The target is a UPF0033 domain-containing protein from Betaproteobacteria, and the binder is a nanobody, numbered sequentially along the chain shown.

Target sequence: MRLVRTVDCLGAMCPRPQLLTLKVLGEVEPGDVIEVVSDNPTAVEGFPALAQTLYCTHLATIRSGDSWQIYLRKGL

Starting binder sequence, the first reference: QVQLVESGGGLVQAEGSLRLSCLVSGDDFSDYLAGWYRQAPGKQREFVARINSNGRTSYADSVRGRFTISKDNSKKTLYLQMGSLQPEDTAVYYCRLAEYDLYWGQGTQVTVSS

The predicted pose of the binder on its target:
Amino acid sequence: MRLVRTVDCLGAMCPRPQLLTLKVLGEVEPGDVIEVVSDNPTAVEGFPALAQTLYCTHLATIRSGDSWQIYLRKGL
Amino acid sequence: QVQLVESGGGLVQAEGSLRLSCLVSGDDFSDYLAGWYRQAPGKQREFVARINSNGRTSYADSVRGRFTISKDNSKKTLYLQMGSLQPEDTAVYYCRLAEYDLYWGQGTQVTVSS
């Protein structure tokens, strides 16, 4: 896994997690993996669909206590 | 380049306490998502605790109530106060800085004897 960035979404409410993720995706290359760290379950539930819209592969969502790590690969 | 140096590990008896430190050199510490991870023999590395630039914290369920993460931006130091230690907490503990760059420490061994 070529993890290149982590997006800090702790404490962020929608739409900030989505906007922050989009910004970081613009800064990485196709094939790169980013990690999104969020404690907002509504935002977390929406990331698989968001990834599809953003031409990314949702690789995993891992719950760690009261937060989640979401792994997306920029697809192209 | 940023370097991360963990310290404070060692051998401790069950129910004991340790405080781990992670000294950050090279770059500004305050803007990173900082955290602790651990890896026990034969297991995958697992999340322990994290603290972001705004001071918001998150803990693994296995350590909540026993461990406290904190940081001192002026000393560029991340801390993990570990209390009520159990043999299951035995692991190499790594500090991590993340966001725009991803940095890991070399690890510090914590061994909890029964």

Every structure, contact and binding outcome described here was computed by a model; none was measured in an experiment.

## Variant 1: position 52

The swap was N to D at position 52, in the binder's second variable loop (CDR2). It is predicted to weaken binding by a large margin, so the reference stayed as it was. In the reference, binder N52 hydrogen-bonded to target D8 and to the backbone of target L10, and lay against both residues. The model gave no trustworthy placement for D52, so its contacts cannot be read. A likely reason is charge: aspartate brings a negative group toward D8, which is also negative.

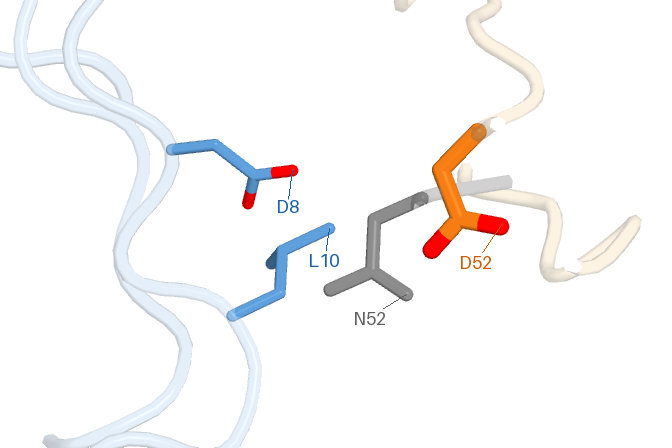
N to D at position 52, with the old side chain in gray, the new one in orange and target residues D8 and L10 in blue. These views use one predicted model apiece and draw its polar contacts as dashes; only those that persist from model to model count as bonds in the text.

## Variant 2: position 99

The swap was E to Q at position 99, in the third variable loop (CDR3). The predicted effect is positive, and Q99 was carried forward into the reference. Binder E99 had touched the target through its backbone, with hydrogen bonds to R5 and to the backbone of T6. With Q99, the bond to R5 remained and the one to T6 was no longer seen. The contacts therefore do not explain the gain. Glutamine is similar in size to glutamate but uncharged, so losing the negative charge may have helped.

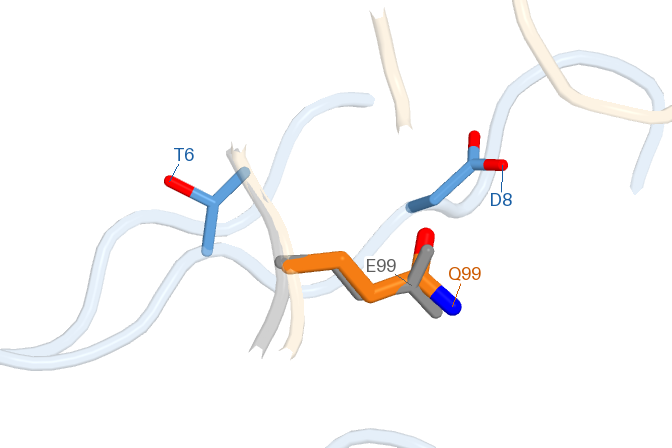
E to Q at position 99, shown with target residues T6 and D8.

## Variant 3: position 52

The swap was N to S at position 52. This variant is predicted to bind worse than the reference, and N52 was kept. S52 still hydrogen-bonded to target D8 and touched L10, but its own bond to the L10 backbone was gone, as was the packing against D8. Nearby binder residues made up part of the difference: the S53 backbone bonded to D8, and the N54 side chain to the backbone of L10. Serine is polar like asparagine but shorter, and probably too small to fill the same role.

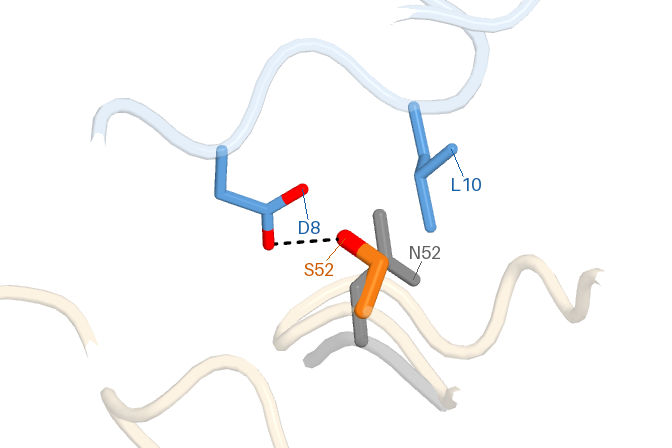
N to S at position 52, shown with target residues D8 and L10.

## Variant 4: position 101

The swap was D to N at position 101, in CDR3. Its predicted effect on binding is close to nil, and the reference did not change. Neither D101 nor N101 held any steady contact with the target. Removing a negative charge here seems to matter little, plausibly because the side chain is not engaged with the target.

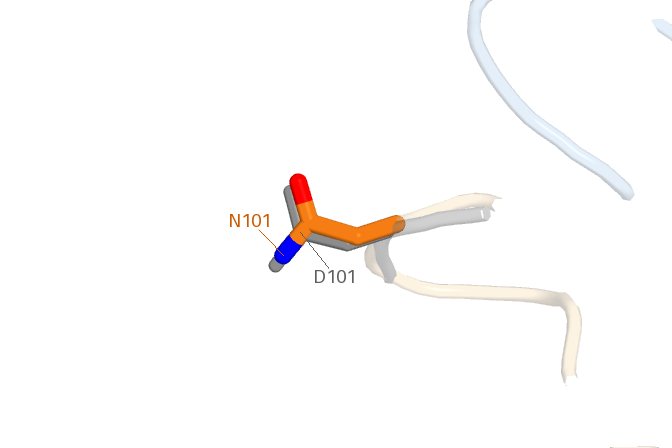
D to N at position 101, where no target residue is close enough to be drawn.

## Variant 5: position 99

The swap was Q to M at position 99. It is computed to be unfavorable, so Q99 stayed in the reference. The backbone hydrogen bond to target R5 was present before and after, which means the listed contacts do not account for the loss. What changed is the character of the side chain, from polar to greasy. Methionine is uncharged, like glutamine, so lack of charge alone does not appear to be enough; polarity may matter too.

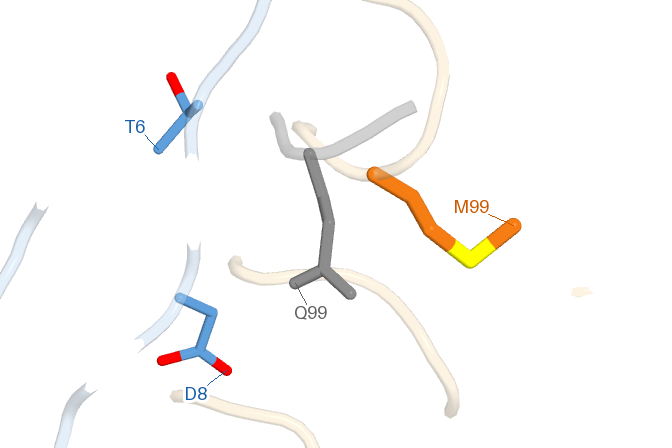
Q to M at position 99, shown with target residues T6 and D8.

## Variant 6: position 98

The swap was A to Y at position 98, in CDR3. The predicted effect is negative, and A98 was retained. Both the small alanine and the large tyrosine rested against target T6. Around them, binder R50 gained a hydrogen bond to Q69 and binder Y100 came to lie against R5, while the Q99 backbone lost its bond to R5. The bulk of tyrosine may have disturbed the neighboring loop, at a cost that the new contacts did not repay.

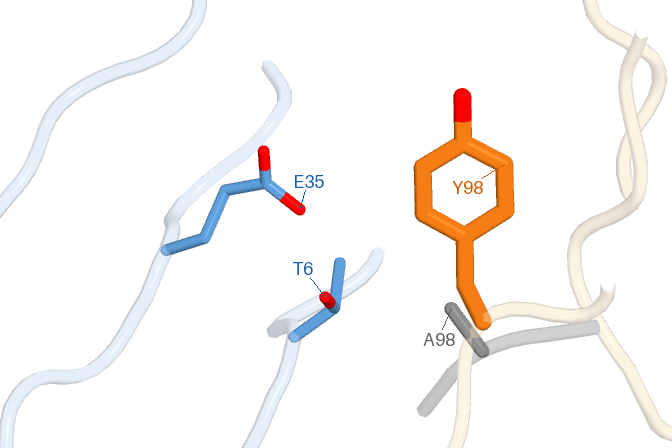
A to Y at position 98, shown with target residues T6 and E35.

## Variant 7: positions 101 and 102

Two swaps were made together in CDR3: D to N at position 101 and L to I at position 102. The pair is predicted to strengthen binding, and both changes joined the reference. N101 made only a glancing contact with target V4, where D101 had made none that lasted. Binder residue 102 sat against target L3, V4 and R5 as either leucine or isoleucine. Since the swap at 101 had shown almost no effect alone, the gain may come from isoleucine's different shape, or from the two changes acting together. The swap at 102 was not tried by itself.

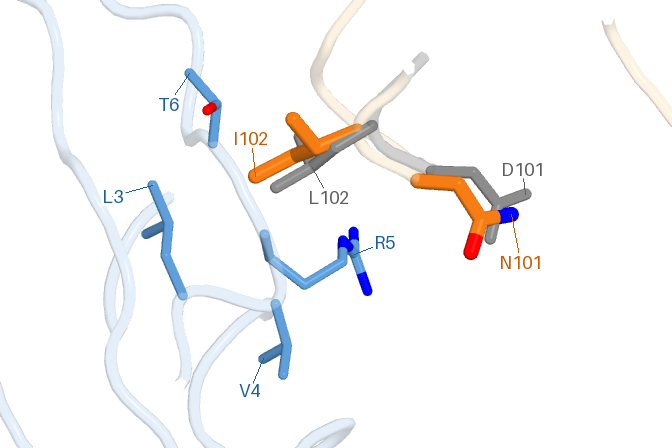
D to N at position 101 and L to I at position 102, shown with target residues L3, V4, R5 and T6.

## Variant 8: position 53

The swap was S to A at position 53, in CDR2. Binding is predicted to be essentially unchanged, and S53 was kept. Serine and alanine each did no more than graze target D8. Alanine lacks serine's hydroxyl group, so that group was probably contributing little.

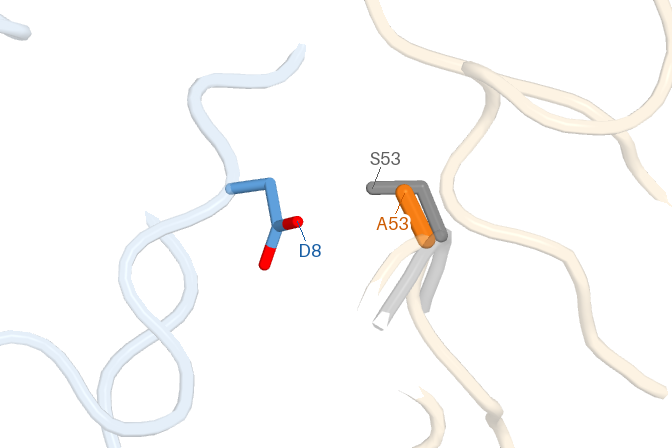
S to A at position 53, shown with target residue D8.

## Variant 9: position 58

The swap was S to R at position 58, in CDR2. It is computed to be favorable, and R58 was carried forward. Binder S58 had hydrogen-bonded to target D66 and S67. R58 gave up those bonds but lay along L10, D39, D66 and S67, and formed a salt bridge with D39. Binder R50 also gained a hydrogen bond to Q69. The long, positive arginine probably suits this spot because two acidic target residues, D39 and D66, lie within its reach.

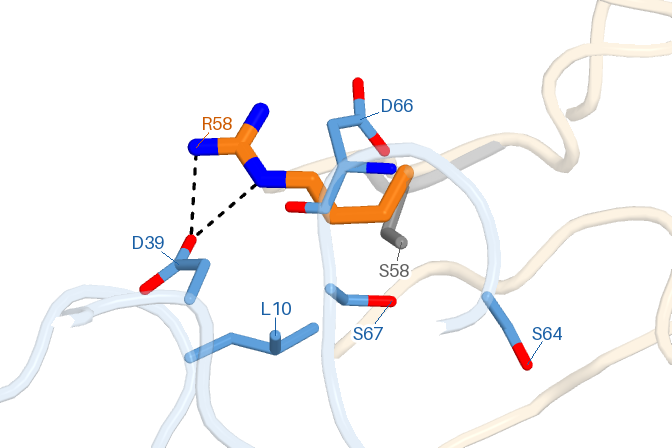
S to R at position 58, shown with target residues L10, D39, S64, D66 and S67.

## Variant 10: position 52

The swap was N to R at position 52. It is predicted to diminish binding severely, and the reference kept N52. The asparagine's bonds to target D8 and the L10 backbone were again at stake, and the model found no reliable placement for R52. Opposite charge might have been expected to favor arginine beside D8, so its much greater size is the likelier problem.

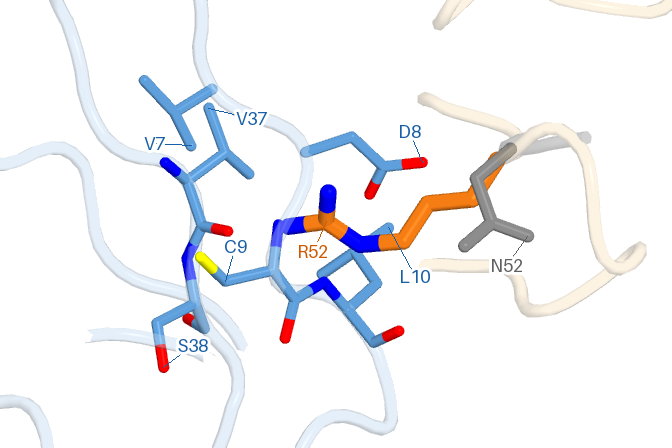
N to R at position 52, laid onto the earlier design's pose, with target residues V7, D8, C9, L10, V37 and S38.

## Variant 11: positions 96 and 100

Two CDR3 swaps came together: R to N at position 96 and Y to R at position 100. The pair is predicted to bind far worse, and neither was kept. Binder R96 had hydrogen-bonded to target T6 and formed a salt bridge with E35; Y100 had only brushed V4 and R5. No dependable pose emerged for the variant. Asparagine has no charge with which to pair with E35, a plausible part of the loss, but the two swaps cannot be judged separately.

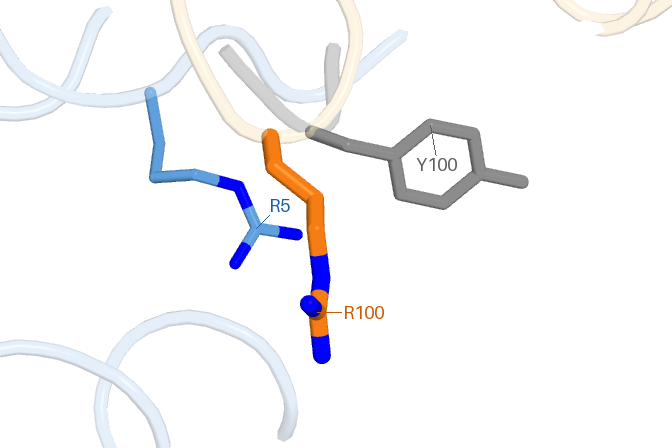
Y to R at position 100, laid onto the earlier design's pose, with target residue R5.

## Variant 12: position 52

The swap was N to F at position 52. The predicted effect is strongly negative, and N52 remained. Here too the model could not place the new residue with confidence. Phenylalanine is bulky and has no polar group to replace the asparagine's hydrogen bonds to target D8 and the L10 backbone, which probably explains much of the loss.

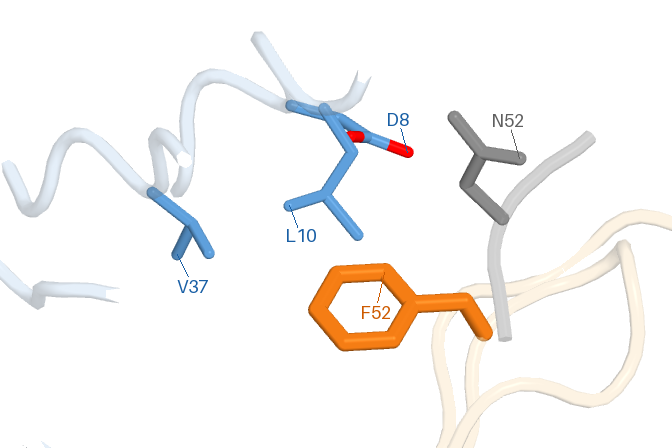
N to F at position 52, shown with target residues D8, L10 and V37.

## Variant 13: position 33

The swap was L to V at position 33, in the first variable loop (CDR1). This variant is predicted to weaken binding, so L33 stayed. Binder L33 had rested against target D8 and V37; the shorter V33 reached only D8. Elsewhere, binder R58 lost its contact with L10, and R96 its hydrogen bond to T6. The simplest reading is that valine is too small to cover V37.

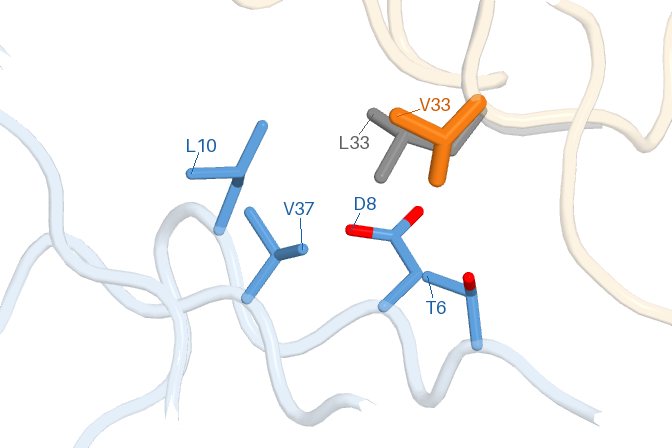
L to V at position 33, shown with target residues T6, D8, L10 and V37.

## Variant 14: positions 96 and 100

Two swaps were again paired: R to E at position 96 and Y to P at position 100. Together they are computed to be highly unfavorable, and the reference was unchanged. The arginine's bond to target T6 and salt bridge with E35 were at risk once more, and no trustworthy pose was found. Glutamate would put a negative charge where the arginine had met a negative target residue, a likely source of trouble. Any share owed to proline remains unknown.

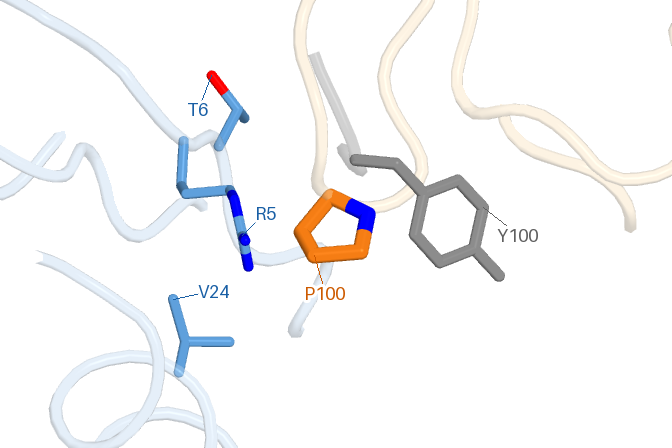
Y to P at position 100, shown with target residues R5, T6 and V24.

## Variant 15: position 50

The swap was R to K at position 50, in CDR2. It is predicted to weaken binding greatly, and R50 was kept. The contacts changed little by comparison: K50 still touched target L10 and V37 and hydrogen-bonded to S67 and Q69, losing only the packing against Q69. That does not explain so large a drop. Both side chains are positive, so charge by itself is evidently not what the model rewards here.

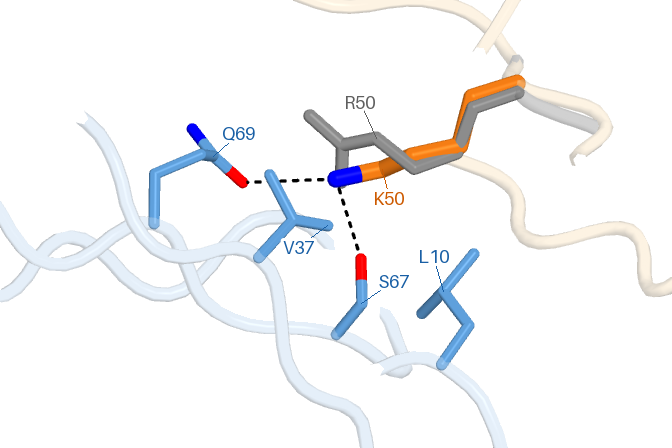
R to K at position 50, shown with target residues L10, V37, S67 and Q69.

## Variant 16: position 31

The swap was D to L at position 31, in CDR1. The model predicts no real change in binding, and D31 was kept. Neither residue had a steady contact with the target, which fits the flat result even though a charged side chain became a greasy one.

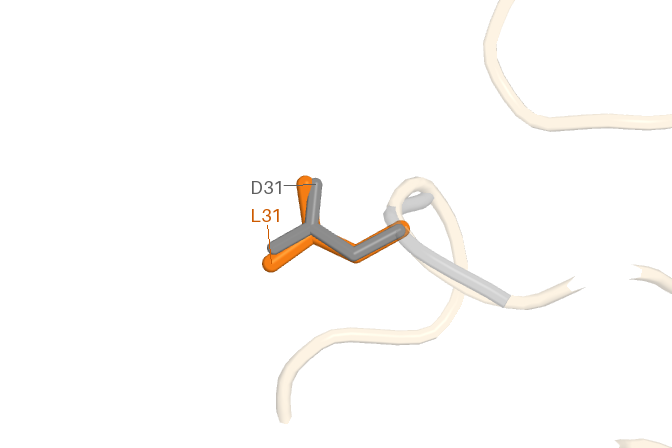
D to L at position 31, where no target residue is close enough to be drawn.

## Variant 17: positions 30 and 31

Two CDR1 swaps were combined: S to D at position 30 and D to L at position 31. Predicted binding is about the same as the reference's, and neither was adopted. None of the side chains, old or new, steadily touched the target. This stretch of the loop probably lies too far from the target for such changes to matter.

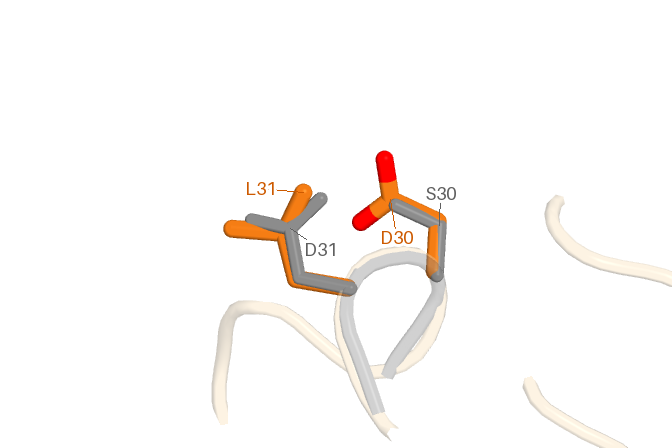
S to D at position 30 and D to L at position 31, where no target residue is close enough to be drawn.

## Variant 18: position 56

The swap was R to G at position 56, in CDR2. It is predicted to bind far worse, and R56 stayed. Binder R56 had lain against target L10 and G11 and formed a salt bridge with D39; G56 had no steady contact at all. Glycine has no side chain to do this work, and R58, which also pairs with D39, apparently could not make up for it.

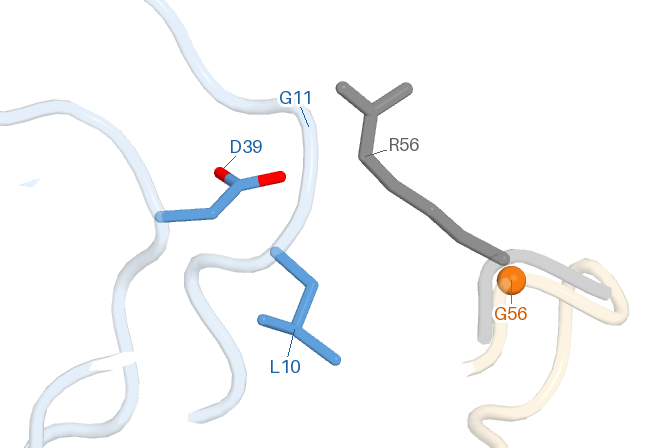
R to G at position 56, shown with target residues L10, G11 and D39.

## The best design

The best design is the reference as it stood after position 58 changed. It differs from the start by E to Q at 99, D to N at 101, L to I at 102 and S to R at 58, and is predicted to bind far better than the starting binder.

Best binder sequence: QVQLVESGGGLVQAEGSLRLSCLVSGDDFSDYLAGWYRQAPGKQREFVARINSNGRTRYADSVRGRFTISKDNSKKTLYLQMGSLQPEDTAVYYCRLAQYNIYWGQGTQVTVSS

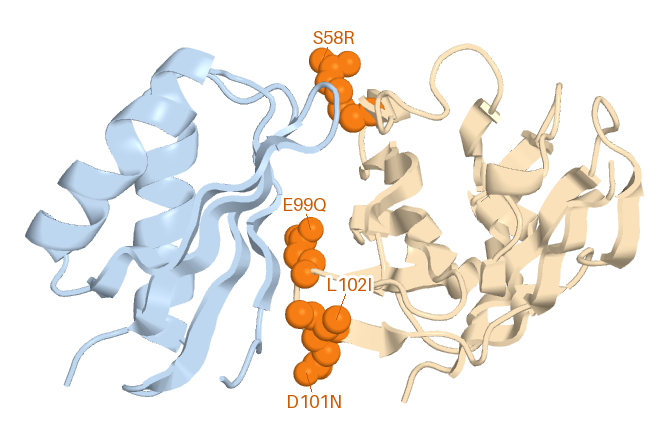
The whole final complex, with the target in pale blue, the binder in pale orange and the side chains that differ from the start as orange spheres.

## What this target wants from a binder

The predictions favor a CDR2 rich in arginine, facing the target's acidic D39 and D66. R56 and R58 both pair with D39: removing R56 was predicted to be very costly, and introducing R58 to help. Position 50 also favors arginine, and lysine is a poor substitute despite its matching charge.

Position 52 favors asparagine, a compact, neutral, polar residue that bonds to D8 and the L10 backbone. Serine was predicted to be worse, and aspartate, arginine and phenylalanine far worse, so acidic or bulky side chains are best avoided there. Position 33 favors leucine, which covers V37 better than valine.

In CDR3, R96 appears important for meeting E35 and T6, though it was changed only alongside Y100, so that lesson is tentative. Position 98 favors a small residue over tyrosine, and position 99 favors glutamine over both glutamate and methionine. Isoleucine at 102 looks promising beside L3 and R5, but its benefit was never separated from that of N101.

Positions 30, 31 and 53 tolerated the changes tried, so the predictions give little reason to look for gains there. F47 and R64 also touch the target, at S64 and D66, but neither was varied, and their importance remains open.